Antibody substitutions against an Archangium DUF2188 protein

The target is a DUF2188 domain-containing protein from Archangium.

Target sequence: MSLAIRKESELREVEEATGRRWVIVAADGKGWYVRLEGRRGLDRFPNVTQAIHRGRRLAHQHKPSGLVVRYTDGEEEESCYEPAVSP

Starting antibody Fv, with each chain numbered sequentially: VH: EVQLVQSGAEVKKPGSSVKVSCKASGGSFGDYAFSWVRQAPGQGLEWMGGIIFGLGDTNYAQKFQGRVTITADESTSTAYMELSSLRSEDTAVYYCARWNLGSDNDNDNVVSWGQGTLVTVSS VL: NFMLTQPHSVSESPGKTVTISCTRSSGSIGRYFLYWYQQRPGSAPTTVIYRDKKRPSGVPDRFSGSIDSSSNSASLTISGLKTEDEADYYCQSLLSLKPGWVFGGGTKLTVL

The two are predicted to dock like this:
């Protein structure tokens, strides 16, 4: 299930229910933005490559987490980030 | 300007493994990824896999899944590619390339290439 | 996944202009930055265009890159062709959210 389609209020509810933080990368009329679920504000970038990398960094910082990218053609991709398990 | 220096040519027997190194020097470090690309004689460039420096995220082309391992050592600014179960068709020049995941400094966004490492697999 | 399709070969006379196309099979060509590499025989590739249309230092301004959303393609244009431009040219785009590359099949440019 892709969270990039959901409204922000629905994303907060999913995070509260599951404990997984979601990072959303998408575009609007002002360019590409990166949003950490449940946090106010957006980080903005002129291209998707920079936005995705900020998103990766946020996802790594907030494990267990997920990163969802919604492209301008409507295609979506997602990846999950799990805490490291080391013997 | 980033410079990538790869380890020297290798001659290997079928069934063995090879590990090629790629040391980066100069330029800005941090938010880079390394790609490993090979080129068999007379053929085009073929992406094998990559790693995000610092974060450690990897991705491998399906053709090489299970045979390739890509690692990085941040302390030495070196990326590694190991290919196992070598066959004669793995004879190729192996290149590393470094690319930026997004920098405000445009000069950092140029892709840099290593000089290539010839791996010959023969009995 | 997607493919990038290039013509196998192109040729043109010195002083003329050539355009090498790179067509993406699915998803928008503009989704990620597109790169062009030159490879002379026996040498490692070098970057001639990065981020769709920018030239690295040392690359002549007769090399230019462009993106055409309507045909879902990128183009490398080389004007004022010189014999030293004879090489293989590859386009390359990012694969996906994960760190990956997709190359075009390469184009052999012959300068006659």
């Amino acid at each position: 299930m892709s969270l990039a389609i959901r409204k922000e209020s629905e994303l907060r509810e999913v995070e509260e229910a599951t404990g997984r933080r979601w990072v959303i990368v998408a575009a609007d009329g002002k360019g590409w933005y990166v949003r950490l679920e449940g946090r106010r504000g957006l980080d903005r970038f002129p291209n998707v490559t920079q936005a995705i990398h900020r998103g990766r960094r946020l996802a790594h910082q907030h494990k267990p987490s997920g990163l969802v990218v919604r492209y301008t053609d409507g295609e979506e991709e997602e990846s999950c980030y799990e805490p490291a398990v080391s013997p | 300007e980033v410079q990538l220096v790869q380890s020297g040519a290798e001659v290997k027997k079928p069934g063995s493994s090879v590990k090629v190194s790629c040391k980066a020097s100069g330029g800005s470090f941090g938010d880079y990824a390394f790609s490993w690309v090979r080129q068999a004689p007379g053929q085009g460039l073929e992406w094998m896999g990559g790693i995000i420096f610092g974060l450690g995220d990897t991705n491998y082309a399906q053709k090489f899944q299970g045979r390739v391992t890509i690692t990085a050592d941040e302390s030495t600014s070196t990326a590694y590619m190991e290919l196992s179960s070598l066959r004669s068709e793995d004879t190729a020049v192996y290149y590393c390339a470094r690319w930026n995941l997004g920098s405000d400094n445009d000069n950092d966004n140029v892709v840099s290439w290593g000089q290539g490492t010839l791996v010959t697999v023969s009995s | 996944n997607f493919m990038l399709t290039q013509p196998h070969s192109v040729s043109e006379s010195p002083g003329k202009t050539v355009t090498i196309s790179c067509t993406r099979s699915s998803g928008s060509i503009g989704r990620y930055f597109l790169y062009w590499y030159q490879q002379r025989p026996g040498s490692a590739p070098t970057t001639v265009i990065y981020r769709d249309k920018k030239r690295p230092s040392g690359v002549p301004d007769r090399f230019s890159g462009s993106i055409d959303s309507s045909s879902n393609s990128a183009s490398l244009t080389i004007s004022g062709l010189k014999t030293e431009d004879e090489a293989d040219y590859y386009c390359q785009s990012l694969l996906s959210l994960k760190p990956g590359w997709v190359f075009g099949g390469g184009t052999k440019l012959t300068v006659l």

Every structure described here, and every gain, loss or lack of change in binding, is a computational estimate rather than a measurement.

1. What does heavy Asp104→Ser do in CDR-H3? Result: The mutant is predicted to bind more weakly than the starting design, which remains the incumbent, the best design so far. The aspartate only grazes target Gln50, yet with serine the antibody cannot be placed reliably. The carboxylate may matter more than that faint contact suggests.

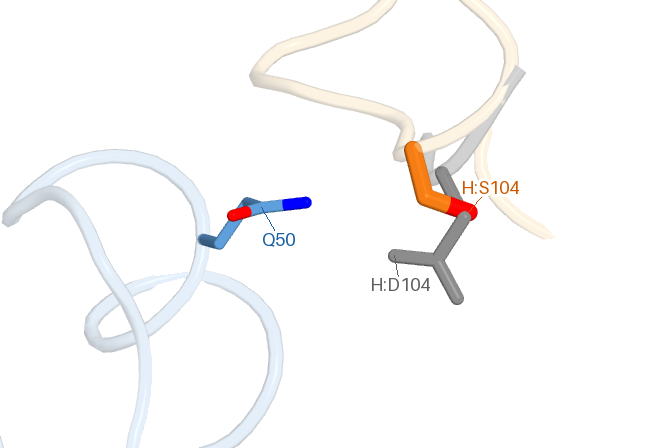
Heavy Asp104→Ser near target Gln50, with the old side chain in gray, the new one in orange and the target in blue. The close-ups each come from a single predicted structure, whose polar contacts are dashed; the discussion ignores those that don't recur across predictions.

2. How does the neighboring heavy Ser103→Thr fare? Result: Predicted binding is about the same, and the incumbent stays. Both residues brush target Gln50. Threonine keeps the hydroxyl, and its added methyl group apparently finds little to grip.

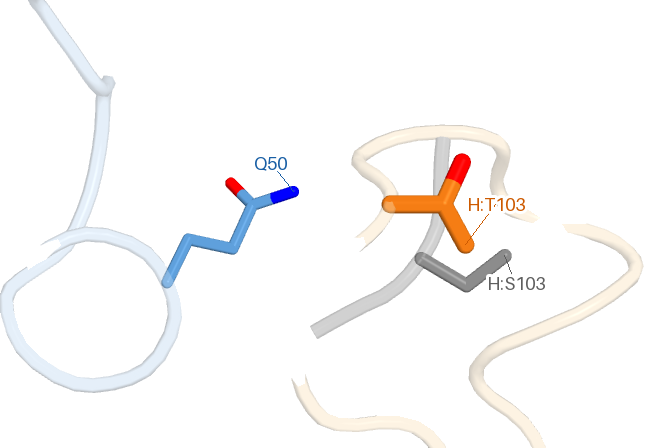
Heavy Ser103→Thr beside target Gln50.

3. What follows from light Leu97→Arg in CDR-L3? Result: The substitution is predicted to diminish binding sharply. Leucine lies against target Ile52, Leu67, Val69, Glu77 and Glu78, with backbone hydrogen bonds to Arg56 and Glu77. Arginine yields no dependable complex. Despite the nearby glutamates, its long, charged side chain probably suits the hydrophobic part of this patch poorly.

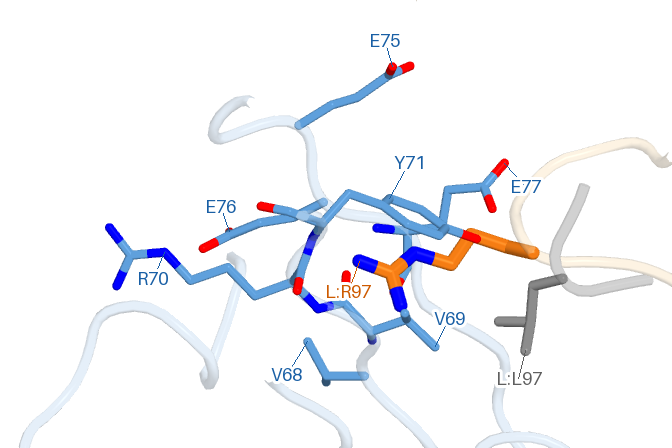
Light Leu97→Arg laid onto the incumbent's pose, near target Val69, Tyr71 and Glu77.

4. And one position earlier, with light Ser96→Arg? Result: This mutant is predicted to bind far more weakly. Serine only skims target Tyr71 and Glu77, and the arginine version has no trustworthy placement. A residue with little contact may still occupy a space too tight for a larger one.

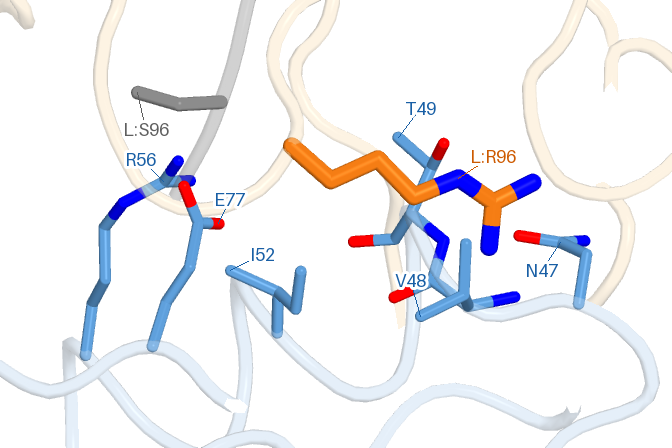
Light Ser96→Arg laid onto the incumbent's pose, near target Val48, Ile52, Arg56 and Glu77.

5. How does light Ser96→His compare with the incumbent? Result: Much weaker binding is predicted, so serine stays. Its faint contacts with target Tyr71 and Glu77 give way to an uncertain binding arrangement. Histidine is usually neutral, which suggests that bulk is the problem it shares with arginine.

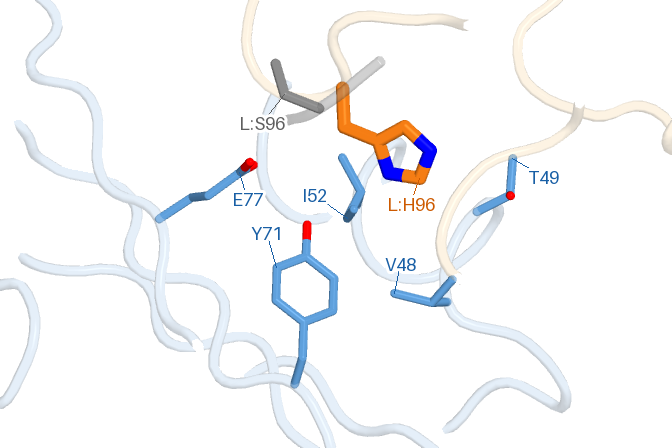
Light Ser96→His with target Ile52, Tyr71 and Glu77.

6. What is the effect of heavy Asp57→Thr in CDR-H2? Result: It is predicted to diminish binding greatly. Aspartate hydrogen-bonds to target His60, whereas the threonine mutant settles into no clear position. A neutral, branched side chain may be a poor replacement for a carboxylate beside this helix, which also carries target Arg56.

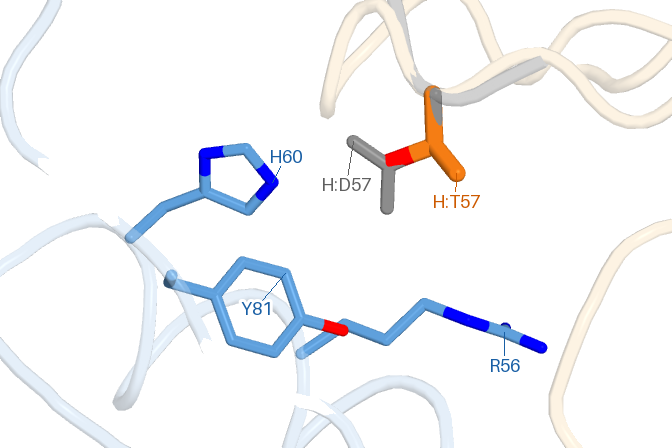
Heavy Asp57→Thr laid onto the incumbent's pose, with target Arg56, His60 and Tyr81.

7. What about heavy Leu55→Tyr in the same loop? Result: The antibody is predicted to bind much more weakly. Leucine rests against target His60. The mutant's structure is too uncertain to assign contacts, but a long, rigid ring could crowd the target helix.

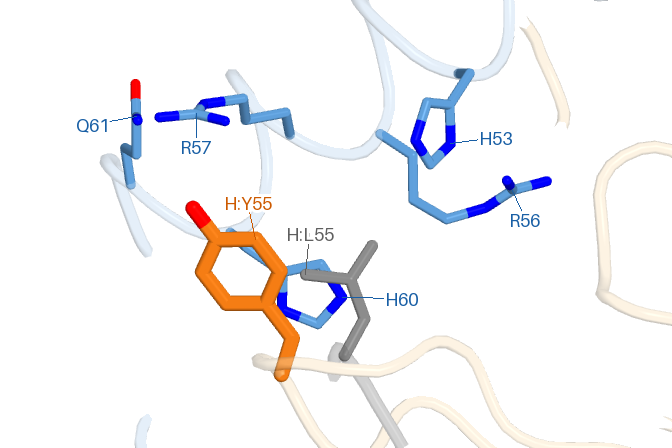
Heavy Leu55→Tyr beside target His53, Arg56, Arg57 and His60.

8. How does the interface respond to light Leu97→Tyr? Result: Predicted binding falls steeply, leaving the starting design as the incumbent. Leucine's fit against target Ile52, Leu67 and Val69 has no reliable counterpart in the mutant. Tyrosine, like arginine, is larger and more polar, and either property could be responsible.

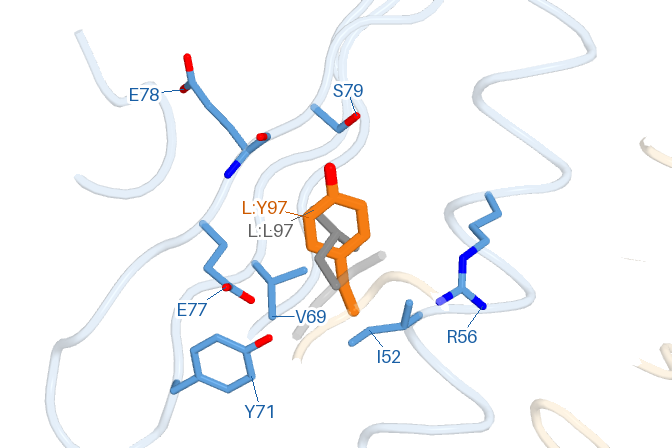
Light Leu97→Tyr laid onto the incumbent's pose, with target Ile52, Val69 and Glu77.

9. What comes of heavy Asp57→Glu? Result: The mutant is predicted to bind more tightly and becomes the incumbent. Glutamate keeps the hydrogen bond to target His60 and adds a salt bridge to target Arg56. Elsewhere, light Tyr32 gains a hydrogen bond to target Glu77. Taken with the threonine mutant, this suggests that negative charge matters here and that an extra methylene brings it within reach of the arginine.

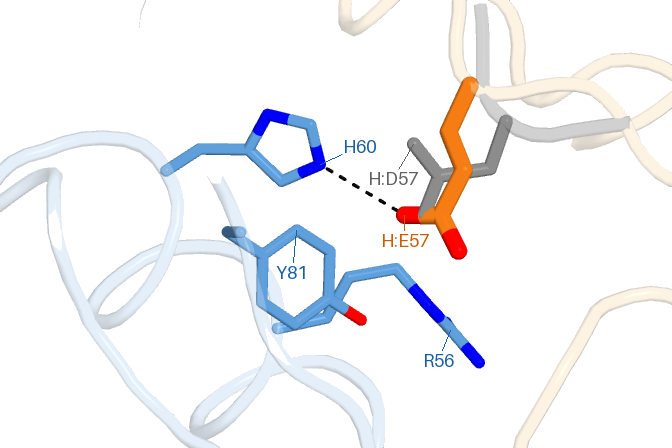
Heavy Asp57→Glu with target Arg56, His60 and Tyr81.

10. With heavy Glu57 in place, what does light Arg51→Ser do in CDR-L2? Result: It is predicted to diminish binding severely and is dropped. Arginine lightly touches target Asn47 and Thr49, while serine has no lasting contact. Heavy Leu55 also loses its packing against target Arg56, light Arg31 its packing against target Glu75, and light Leu97 its backbone hydrogen bond to target Glu77. Such scattered losses suggest that light Arg51 helps position the loops or the whole antibody.

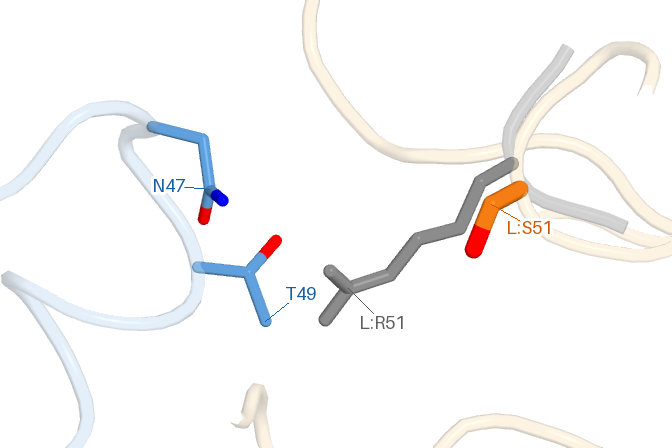
Light Arg51→Ser near target Asn47 and Thr49.

11. How does heavy Asp104→His fare? Result: Far weaker binding is predicted. In the current incumbent, the aspartate hydrogen-bonds to target Gln50; with histidine, no convincing complex emerges. Since serine also loses ground, aspartate's charge or hydrogen-bonding geometry seems to be what counts.

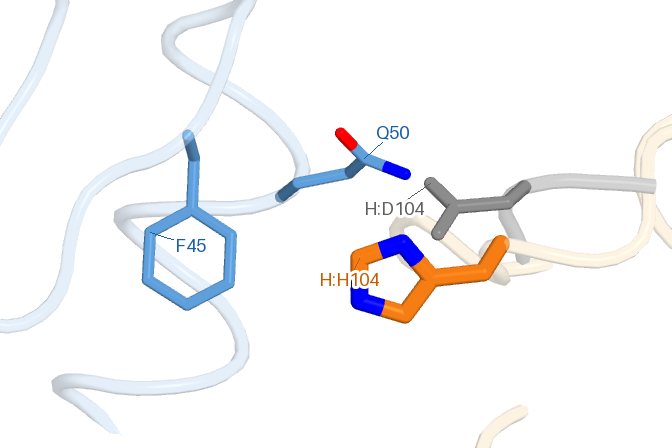
Heavy Asp104→His near target Phe45 and Gln50.

12. What happens with light Leu97→Ile? Result: The substitution is predicted to boost binding and is carried forward. Isoleucine keeps the packing against target Ile52, Val69, Glu77 and Glu78 and extends it to Ser79. The backbone hydrogen bond to target Arg56 persists, though the one to Glu77 goes, and heavy Asp31 picks up a hydrogen bond to target His53. Moving the branch point without changing size or polarity probably improves the fit.

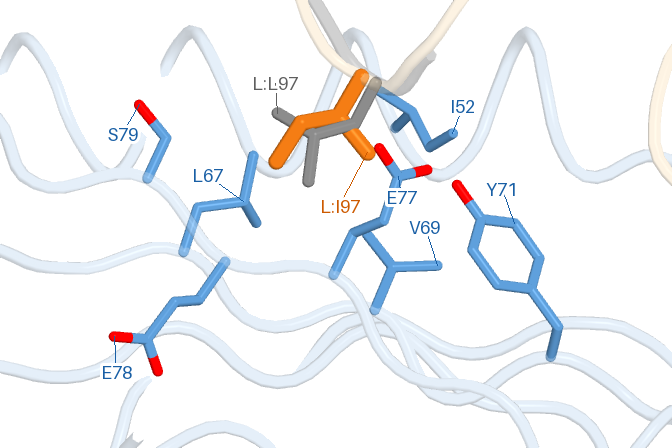
Light Leu97→Ile among target Ile52, Val69, Glu77, Glu78 and Ser79.

13. What does heavy Gly30→Ser do in CDR-H1? Result: Binding is predicted to be essentially unchanged, and glycine is retained. Neither residue holds a consistent contact with the target, so the added hydroxyl appears to have no partner there.

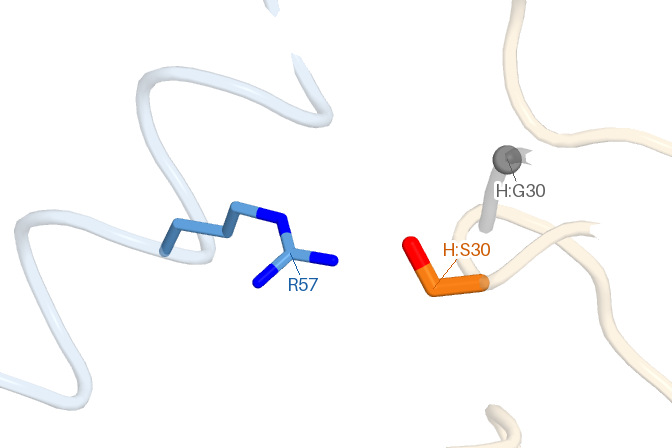
Heavy Gly30→Ser near target Arg57.

14. And heavy Ala33→Leu, farther along that loop? Result: This mutant is predicted to bind more tightly and takes over as the incumbent. Neither side chain steadily touches the target, so direct contacts do not explain the gain. Heavy Trp99 now meets target Thr49, and light Ile97 trades packing against target Ile52 for Leu67, while heavy Glu57 loses its salt bridge to target Arg56. Leucine may fill space within the antibody and shift the neighboring loops.

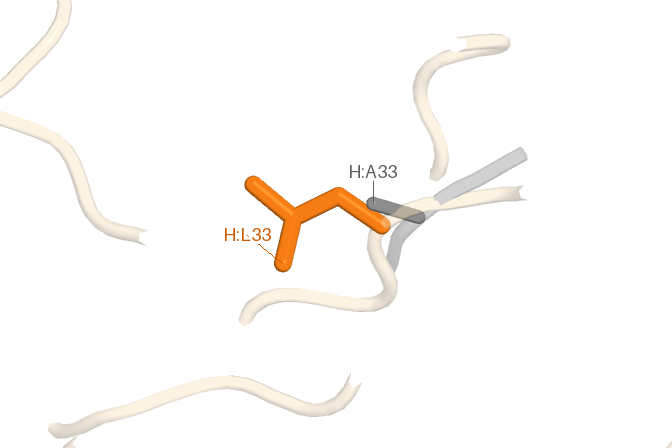
Heavy Ala33→Leu, with no target residue close enough to be drawn.

15. How does light Ser96→His behave in this new background? Result: It is again predicted to diminish binding greatly. Serine has glancing contacts with target Arg56, Tyr71 and Glu77, and histidine with Ile52, Arg56 and Tyr71. Farther off, heavy Glu57 loses its hydrogen bond and packing with target Tyr81, and light Ser28 loses its backbone hydrogen bond to target Asp73. The ring plausibly nudges the partners out of alignment.

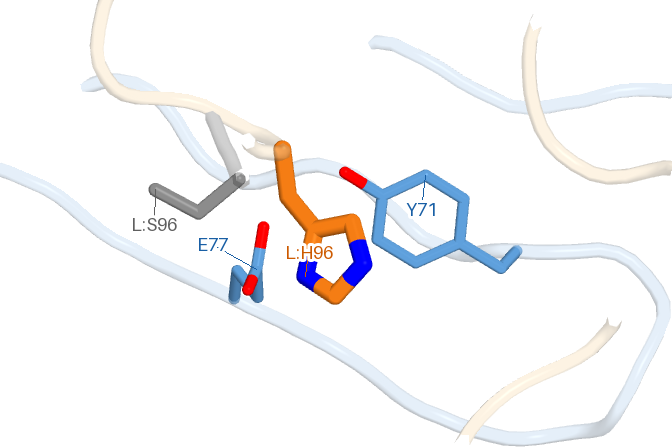
Light Ser96→His beside target Tyr71 and Glu77.

16. What is the effect of light Ile97→Arg? Result: The mutant is predicted to bind far more weakly, so isoleucine stays. In the incumbent it nestles against target Leu67, Val69, Glu77, Glu78 and Ser79, with backbone hydrogen bonds to Arg56 and Glu77. Arginine again leaves the complex poorly defined, consistent with a preference for a compact, nonpolar side chain.

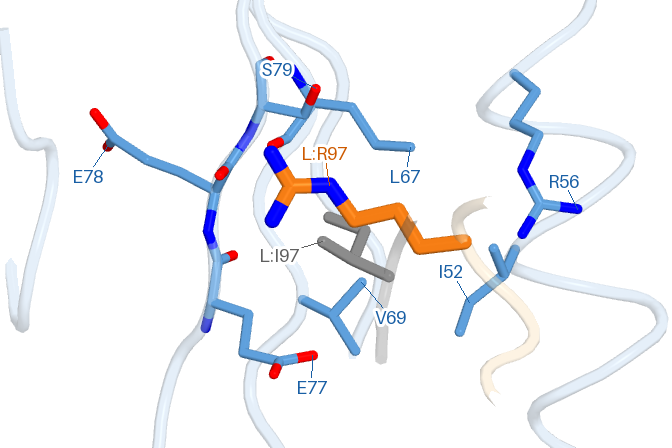
Light Ile97→Arg laid onto the incumbent's pose, with target Leu67, Val69, Glu77 and Ser79.

The best design overall is mutant 14, carrying heavy Ala33→Leu + heavy Asp57→Glu + light Leu97→Ile. It is predicted to bind far more tightly than the starting design, and its interface is modelled with confidence.

Final sequence: VH: EVQLVQSGAEVKKPGSSVKVSCKASGGSFGDYLFSWVRQAPGQGLEWMGGIIFGLGETNYAQKFQGRVTITADESTSTAYMELSSLRSEDTAVYYCARWNLGSDNDNDNVVSWGQGTLVTVSS VL: NFMLTQPHSVSESPGKTVTISCTRSSGSIGRYFLYWYQQRPGSAPTTVIYRDKKRPSGVPDRFSGSIDSSSNSASLTISGLKTEDEADYYCQSLLSIKPGWVFGGGTKLTVL

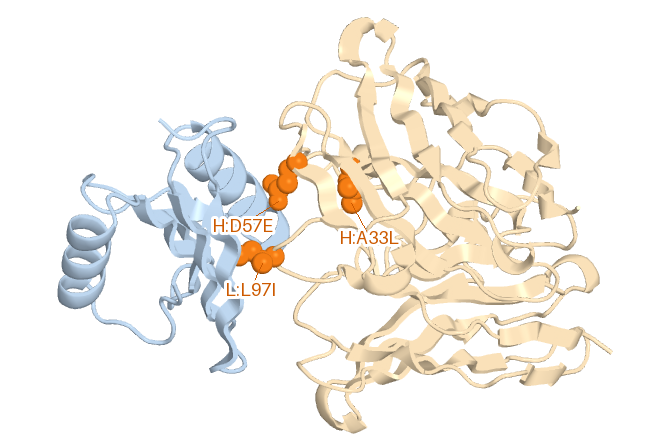
The whole final complex, with the target in pale blue, the antibody in pale orange and the side chains that differ from the start as orange spheres.

What does this target want from a binder? Against its strand residues Leu67, Val69 and Glu77 to Ser79, the predictions favor a branched aliphatic side chain at light 97, isoleucine over leucine. Beside target His60 and Tyr81 they favor an acid at heavy 57, glutamate over aspartate. They also favor leucine at heavy 55 against the target helix, aspartate at heavy 104 by target Gln50 and, probably for indirect support, heavy Leu33 and light Arg51.

Other modelled contacts are untested by substitution. Heavy Asp31 forms a salt bridge with target Arg57, and light Arg31 with target Asp73 and Glu75. Light Tyr32 hydrogen-bonds to target Tyr71 and Glu77, while heavy Ile52, Trp99 and Leu101 cover target Arg56, Thr49 and His53, respectively.

The predictions disfavor large, polar replacements at light 97 and heavy 55, bulk in place of light Ser96, and removal of the charges at heavy 57, heavy 104 or light 51, even where the existing residue scarcely reaches the target.